# Editing a minibinder against a Penicillium HNH nuclease domain-containing protein

The binder covers a surface made mostly of loops, with aromatic rings, prolines and histidines set among exposed backbone groups. This surface belongs to an HNH nuclease domain-containing protein from Penicillium, possibly represented here by a single domain.

Target sequence: MPATLTIAVFRGDPLDWAIYRHTALHVRYIDGEDQILHVTGAHPFFEYSPQSGTPADTGLKIEALITVSNPSDEITKSMIEKACVQIPVRNDPHHQDWNCHNWVGEALTELVAIGCLTEEQRSQGITQMVDACLEAEEEAE

Starting minibinder, 83 residues: MKTVFMLAEKFIDGEKKAEREFEMELPSDEPVTAENLAKFLGIPPGEIEKVEVDEEKGLYRFFVRDRMGEISIIDVNIRVEMN

Predicted structure:
């Protein structure tokens, strides 16, 4: 059963510009298990790539950790995994602007639907995620 | 107009990880370039470290670093059909 749901924002490497920051979901479970839920890769080969561990275990530099909810004990690991695996991974040319940030937004929408967080918590979390991404420098011309 | 058929293949450490097929239309007098392929496929210019082109084989090889720092190769083999 999940204890916390967090948005993780990672800095880009070697260049830390807004367009290179990565975002994921971190779930900490009551038993101390940690899970990262995200899409990895780049167009046209984004892939849903859930993994064990914390944001620190990724080896990427953490910009922000935004805890969006403490889910009720009625929410199970299986419910979260089923909600996330169904989210389309959009590699087609019509979705060229789609990336990991969009996946996080869509994942949080599904998690609202199963009662893992409220829409207000989702909205506030996304605002903080966007703000964290925008604190990066813009690409030099 | 012409139709450009693409087979895109992703490799990590020489191992094929994925493939996808695409097609796009170009004006008959517009050449296929690494730039218009990358733009169509959505590969951001900032993620491309190098491109190798074999025009005889119709192969465009993109060396890509993703947001998590993973290096991969995306091979795009094209075939052009004139309309």
């Amino acid at each position: 059963m999940p204890a916390t749901l967090t948005i993780a924002v990672f800095r880009g490497d070697p260049l830390d510009w807004a367009i290179y920051r990565h975002t994921a979901l971190h779930v900490r479970y009551i038993d101390g298990e940690d899970q990262i839920l995200h899409v990895t890769g780049a167009h046209p080969f984004f892939e849903y790539s859930p993994q064990s561990g914390t944001p620190a275990d990724t080896g990427l530099k953490i910009e922000a950790l935004i805890t969006v909810s403490n889910p009720s004990d009625e929410i199970t690991k299986s419910m979260i995994e089923k909600a996330c695996v169904q989210i389309p991974v959009r590699n087609d040319p019509h979705h060229q602007d789609w990336n990991c940030h969009n996946w996080v937004g869509e994942a949080l929408t599904e998690l609202v639907a199963i009662g893992c967080l409220t829409e207000e918590q989702r909205s506030q979390g996304i605002t903080q995620m966007v703000d964290a991404c925008l604190e990066a420098e813009e690409e030099a011309e | 107009m012409k139709t450009v058929f693409m087979l895109a293949e992703k490799f990590i450490d020489g191992e094929k990880k994925a493939e996808r097929e695409f097609e796009m239309e170009l004006p008959s007098d517009e050449p296929v370039t690494a730039e218009n392929l990358a733009k169509f496929l959505g590969i951001p210019p900032g993620e491309i470290e190098k491109v190798e082109v074999d025009e005889e084989k119709g192969l465009y090889r993109f060396f890509v670093r993703d947001r998590m720092g993973e290096i991969s190769i995306i091979d795009v083999n094209i075939r052009v059909e004139m309309n």

The binder's strands lie against target P44 and F45, its helix meets target P93 and Q96, and one loop reaches the region around target Y20 and H22. All structures and binding effects here are computed, not measured, and may be mistaken.

Each round applies several edits together to the current lead, initially the starting design. Edited residues are the binder's, and the partners they touch are the target's.

## Round 1: E9->Q, A18->G, M68->Y

Strand residue E9 grazes target F45, and A18 rests against it. Loop residue M68 nestles among target H22, H38, T40 and L60.

The predicted effect is strongly negative, and the model finds no reliable placement for the variant. A rigid, polar tyrosine may fit poorly where methionine bends, while glycine may loosen the strand.

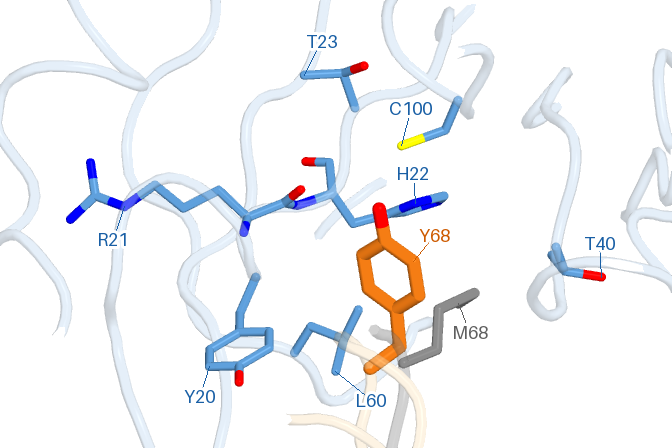
M68->Y overlaid on the lead's pose near target H22, T40 and L60, with the old side chain gray, the new orange and the target blue. In every panel, a dashed line is a polar contact in that particular model; the text goes by what most predictions agree on, which may be fewer bonds.

## Round 2: F40->N, G42->T, R67->V

Helix residue F40 covers target P93 and hydrogen-bonds through its backbone to Q96; G42 brushes H43 and Q96. Loop residue R67 hydrogen-bonds to target H101 and the backbone of I19 and R21, and lies against Y20 and N99.

This variant underperforms badly in silico. T42 gains a hydrogen bond to target H43, and V67 meets H22 and T40 and forms a backbone bond with G41. However, N40 has no lasting partner, and binder K39 releases target Q96. The new contacts probably cannot replace arginine's network and the ring on proline.

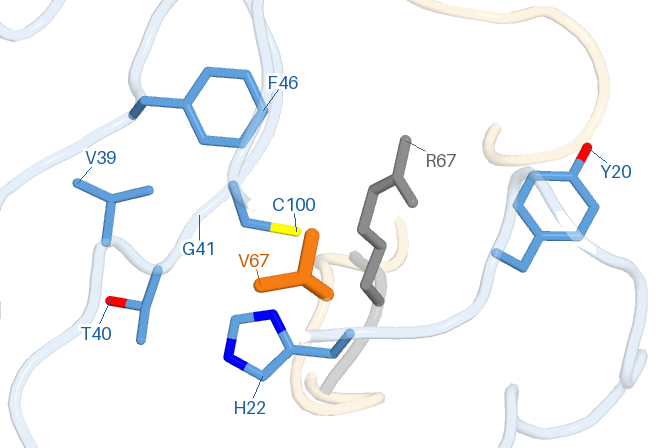
R67->V beside target Y20, H22, T40 and G41.

## Round 3: E9->D, R20->M, R65->E

All sit on strands: E9 skims target F45, R20 lies along F45 and N91, and R65 touches P14.

By the model, binding is far less likely, and the pose is uncertain. Removing both arginines and adding an acid may be unfavorable near target D13 and D92.

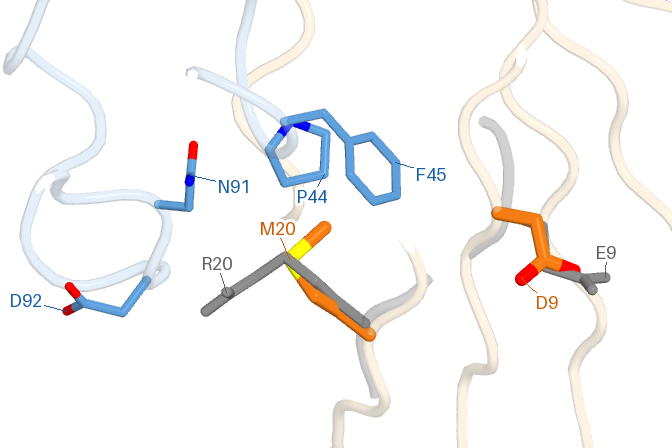
R20->M and E9->D overlaid on the lead's pose near target F45, N91 and D92.

## Round 4: F40->H, D66->M, R67->K

F40 holds the helix against target P93 and Q96, strand residue D66 adjoins G41, and R67 bonds to I19, R21 and H101.

The predicted effect is sharply negative, with no dependable pose. Lysine keeps the charge but lacks arginine's flat, multi-donor tip, and histidine is more polar than phenylalanine. Either could matter, as could M66.

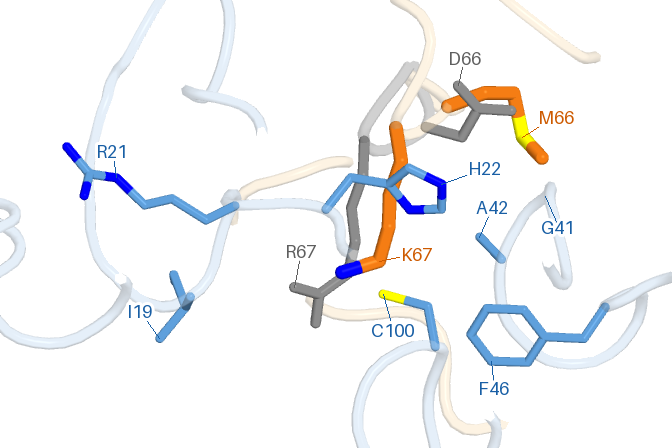
R67->K and D66->M overlaid on the lead's pose near target I19, R21 and G41.

## Round 5: R20->M, F40->Q, I74->F

R20 and fellow strand residue I74 both contact target F45, while F40 covers P93.

In silico the variant falls far behind and cannot be placed with confidence. Glutamine may cover proline poorly, and a ring at 74 could crowd target F45. R20->M recurs from round 3, again confounded by other edits.

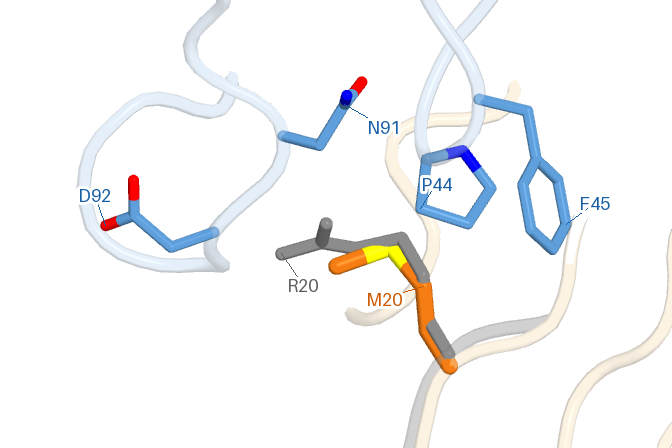
R20->M overlaid on the lead's pose beside target P44, F45 and N91.

## Round 6: I43->F, E47->M, D66->G

In a binder loop, I43 touches target P44, and E47 only grazes Y20 and A42. D66 sits against target G41.

The model makes this variant much less likely to bind. F43 keeps target P44, M47 settles on Y20, and binder L41 gains a backbone bond to H43. G66 nearly loses target G41, while binder R67 trades Y20 and H101 for G41 and C100. Glycine may let the arginine's loop shift, though the bulkier F43 could also contribute.

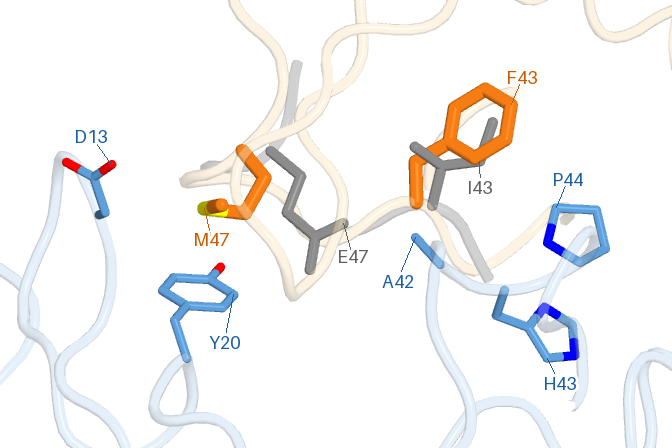
I43->F and E47->M near target Y20, A42 and P44.

## Round 7: K10->N, K39->S, E47->M

Strand residue K10 leans on target F45, helix residue K39 bonds through its backbone to Q96, and E47 skims Y20 and A42.

The predicted effect is positive, and the variant becomes the current lead with all its edits. N10 and S39 preserve the old contacts, M47 lies against target I19, and binder L41 gains the backbone bond to H43. Methionine plausibly suits the nonpolar I19 better than glutamate does. Yet M47 and the L41 bond also appear in round 6, so neither guarantees a gain.

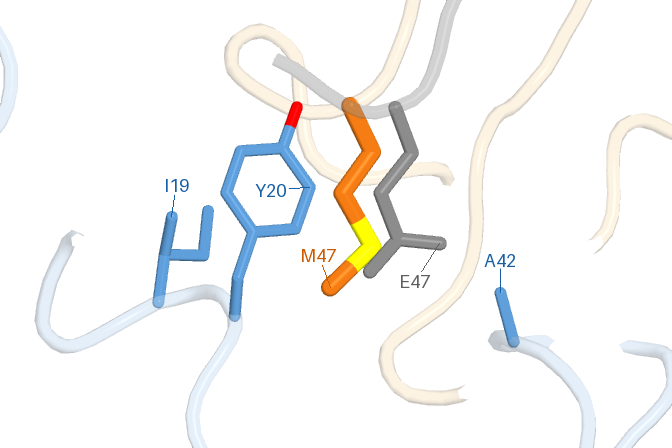
E47->M beside target I19, Y20 and A42.

## Round 8: G46->Q, E49->V, I74->M

Loop residue G46 makes a backbone hydrogen bond to target Y20. Strand residue E49 has no lasting partner, and I74 touches target F45.

This variant outperforms the current lead in silico and replaces it, carrying all its edits forward. Q46 keeps the Y20 bond and adds contact with target I19. M74 spreads across target A42, P44 and F45, while V49 stays clear of the interface. Longer, flexible side chains seem to cover more surface, though their separate effects are unknown.

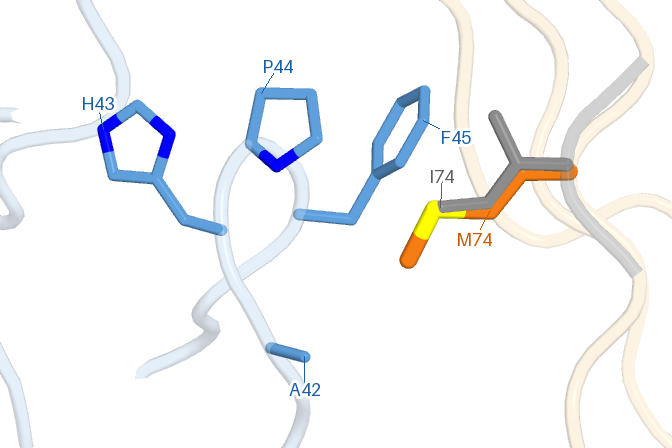
I74->M beside target A42, P44 and F45.

## Round 9: E9->S, A18->R, L41->Q

E9 brushes target F45 and A18 rests on it. Helix residue L41 bonds through its backbone to target H43.

Binding becomes far less likely, by the model. S9 changes little, R18 adds a bond to the target F46 backbone, and Q41 keeps H43 while reaching target P44, which binder M74 loses. The contacts do not readily explain so large a drop; losing leucine might weaken the binder's own core.

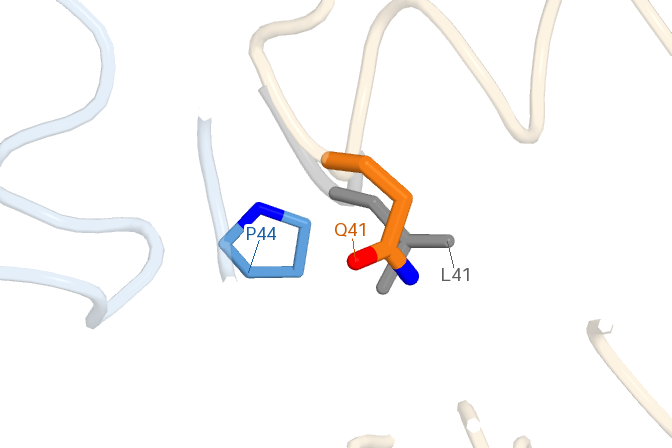
L41->Q next to target P44.

## Round 10: F40->V, I43->D, R65->F

F40 meets target P93 and Q96. I43 now only skims target H43 and P44, and R65 lies against P14 and Y20.

A large negative effect is predicted, and no convincing pose emerges. Valine is nonpolar but short and ill suited to a helix, and aspartate may bring an unpaired charge close to target P44.

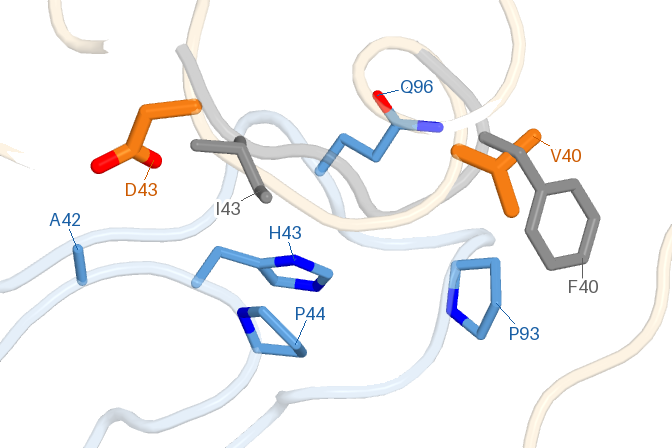
I43->D and F40->V near target H43, P44, P93 and Q96.

## Round 11: F40->L, R65->A, M68->F

F40 covers target P93, R65 spans P14 and Y20, and M68 sits among H22, H38, T40 and L60.

The variant underperforms the current lead by a wide margin in silico. F68 retains methionine's partners, but L40 hardly reaches target P93, A65 loses contact, and binder S39 lets go of Q96. A new bond from binder R20 to the target P44 backbone apparently cannot offset the shortened side chains.

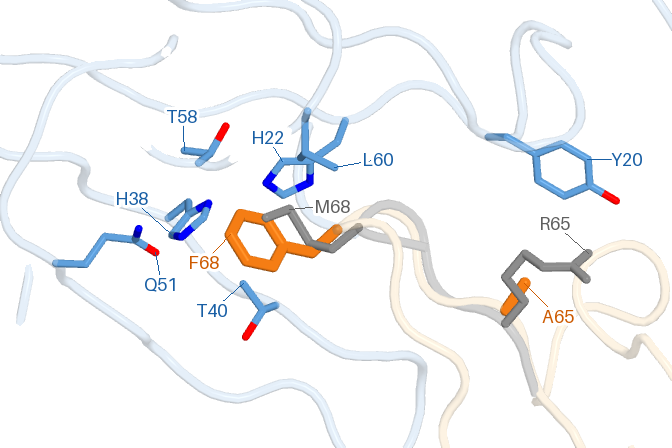
M68->F and R65->A near target Y20, H22, H38 and L60.

## Round 12: A8->V, L41->E, D66->E

Strand residue A8 abuts target F45, L41 bonds to H43, and D66 adjoins G41.

The model rates binding as much less likely and leaves the pose unresolved. Charge in place of leucine could unsettle the helix, and the larger residues at 8 and 66 may crowd close contacts.

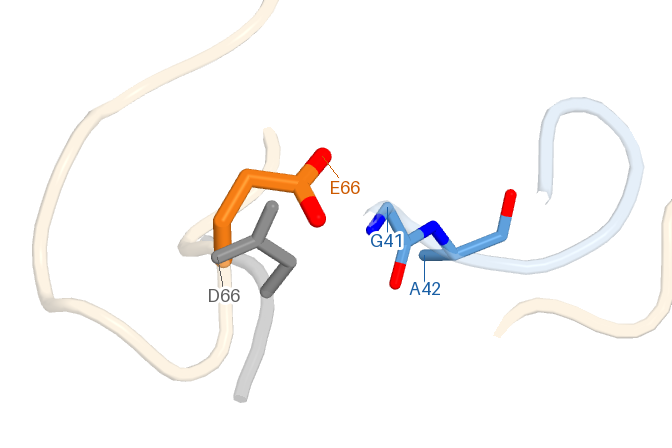
D66->E overlaid on the lead's pose beside target G41 and A42.

## Round 13: N10->V, E19->M, S39->I

N10 contacts target F45, strand residue E19 grazes it, and the S39 backbone bonds to Q96.

Here the predicted effect is heavily negative, without a trustworthy pose. Every edit replaces a polar side chain with a nonpolar one, but the contacts offer no clear explanation.

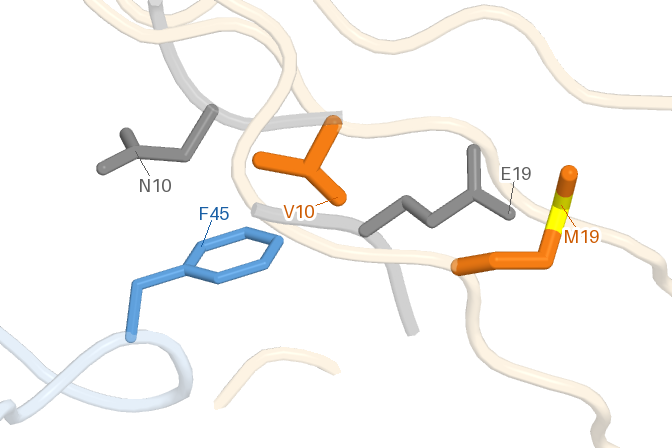
N10->V and E19->M overlaid on the lead's pose near target F45.

## Round 14: F22->N, G42->A, I43->Y

Strand residue F22 bridges target P44 and P93. G42 lightly touches target H43 and Q96, and I43 skims H43 and P44.

In silico this variant trails far behind, its placement uncertain. Asparagine probably cannot replace an aromatic face between prolines, and the loop may need glycine's backbone freedom.

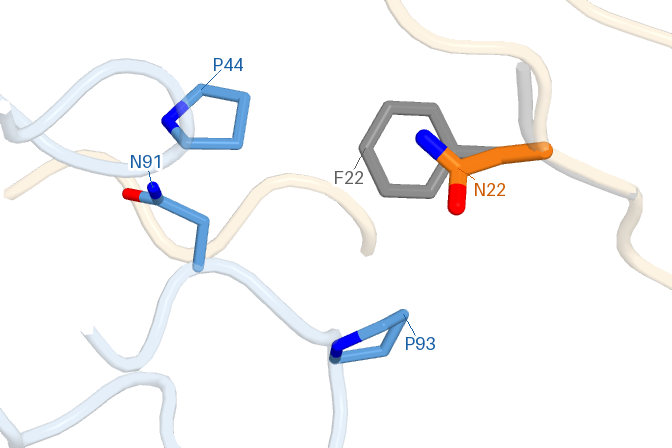
F22->N overlaid on the lead's pose near target P44, N91 and P93.

## Round 15: A8->V, A18->G, M68->N

A8 and A18 both rest on target F45, and M68 occupies the site around H22, H38, T40 and L60.

Binding is far less likely, according to the model. V8 still meets target F45, but G18 scarcely does, N68 retains only T40, and binder R20 loses N91. Smaller residues at 18 and 68 probably leave both patches underfilled.

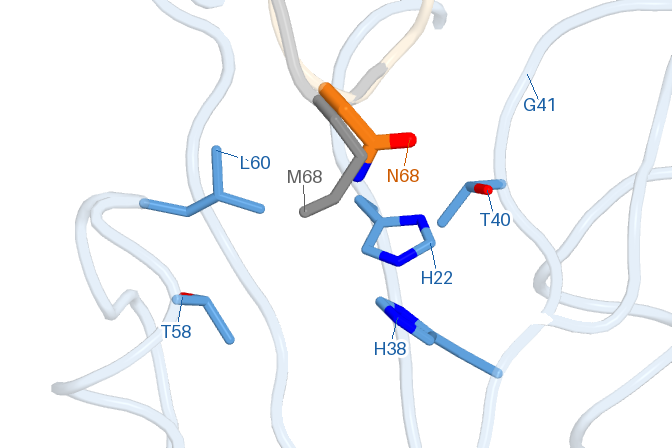
M68->N among target H22, H38, T40 and L60.

## Round 16: R20->K, R65->V, R67->I

R20 lies along target F45 and N91, and R65 against P14 and Y20. R67 bonds to the target I19 and R21 backbone and also touches Y20, H22 and N99.

The predicted effect is strongly negative. K20 keeps its partners, but V65 loses contact. I67 meets target H22, T40, G41 and C100, while binder M68 loses H22. Like valine in round 2, isoleucine cannot supply arginine's side-chain hydrogen bonds, a likely part of the cost.

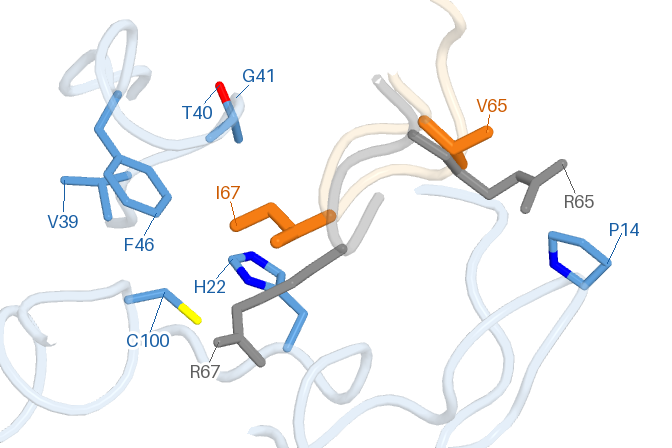
R67->I and R65->V near target P14, H22, T40 and G41.

## The resulting design

The best design comes from round 8 and carries K10->N, K39->S, G46->Q, E47->M, E49->V and I74->M. It far outperforms the starting design in silico, with a confidently predicted interface.

Final sequence: MKTVFMLAENFIDGEKKAEREFEMELPSDEPVTAENLASFLGIPPQMIVKVEVDEEKGLYRFFVRDRMGEISIMDVNIRVEMN

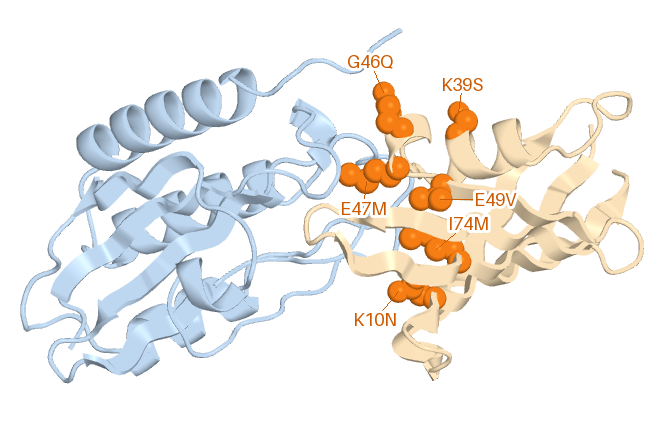
The final complex, target pale blue and binder pale orange, with side chains that differ from the start as orange spheres.

## What the target wants from a binder

Because edits came in groups, these preferences are inferences. The predictions favor arginine at binder position 67, donating hydrogen bonds to the target I19 and R21 backbone, flanked by a long R65, a compact D66 and a flexible, nonpolar M68. They favor aromatic binder residues F22 and F40 against target P44 and P93, and a helix whose backbone reaches target H43 and Q96.

Around target F45, they favor the binder's small A8 and A18, with N10, the long R20 and a pliable M74. Beside target I19, they favor extended, uncharged side chains such as Q46 and M47.

They argue against replacing the interface arginines or phenylalanines, introducing glycine at binder positions 18 or 66, and putting polar residues in place of binder L41. New contacts appear useful only while the existing anchors stay in place.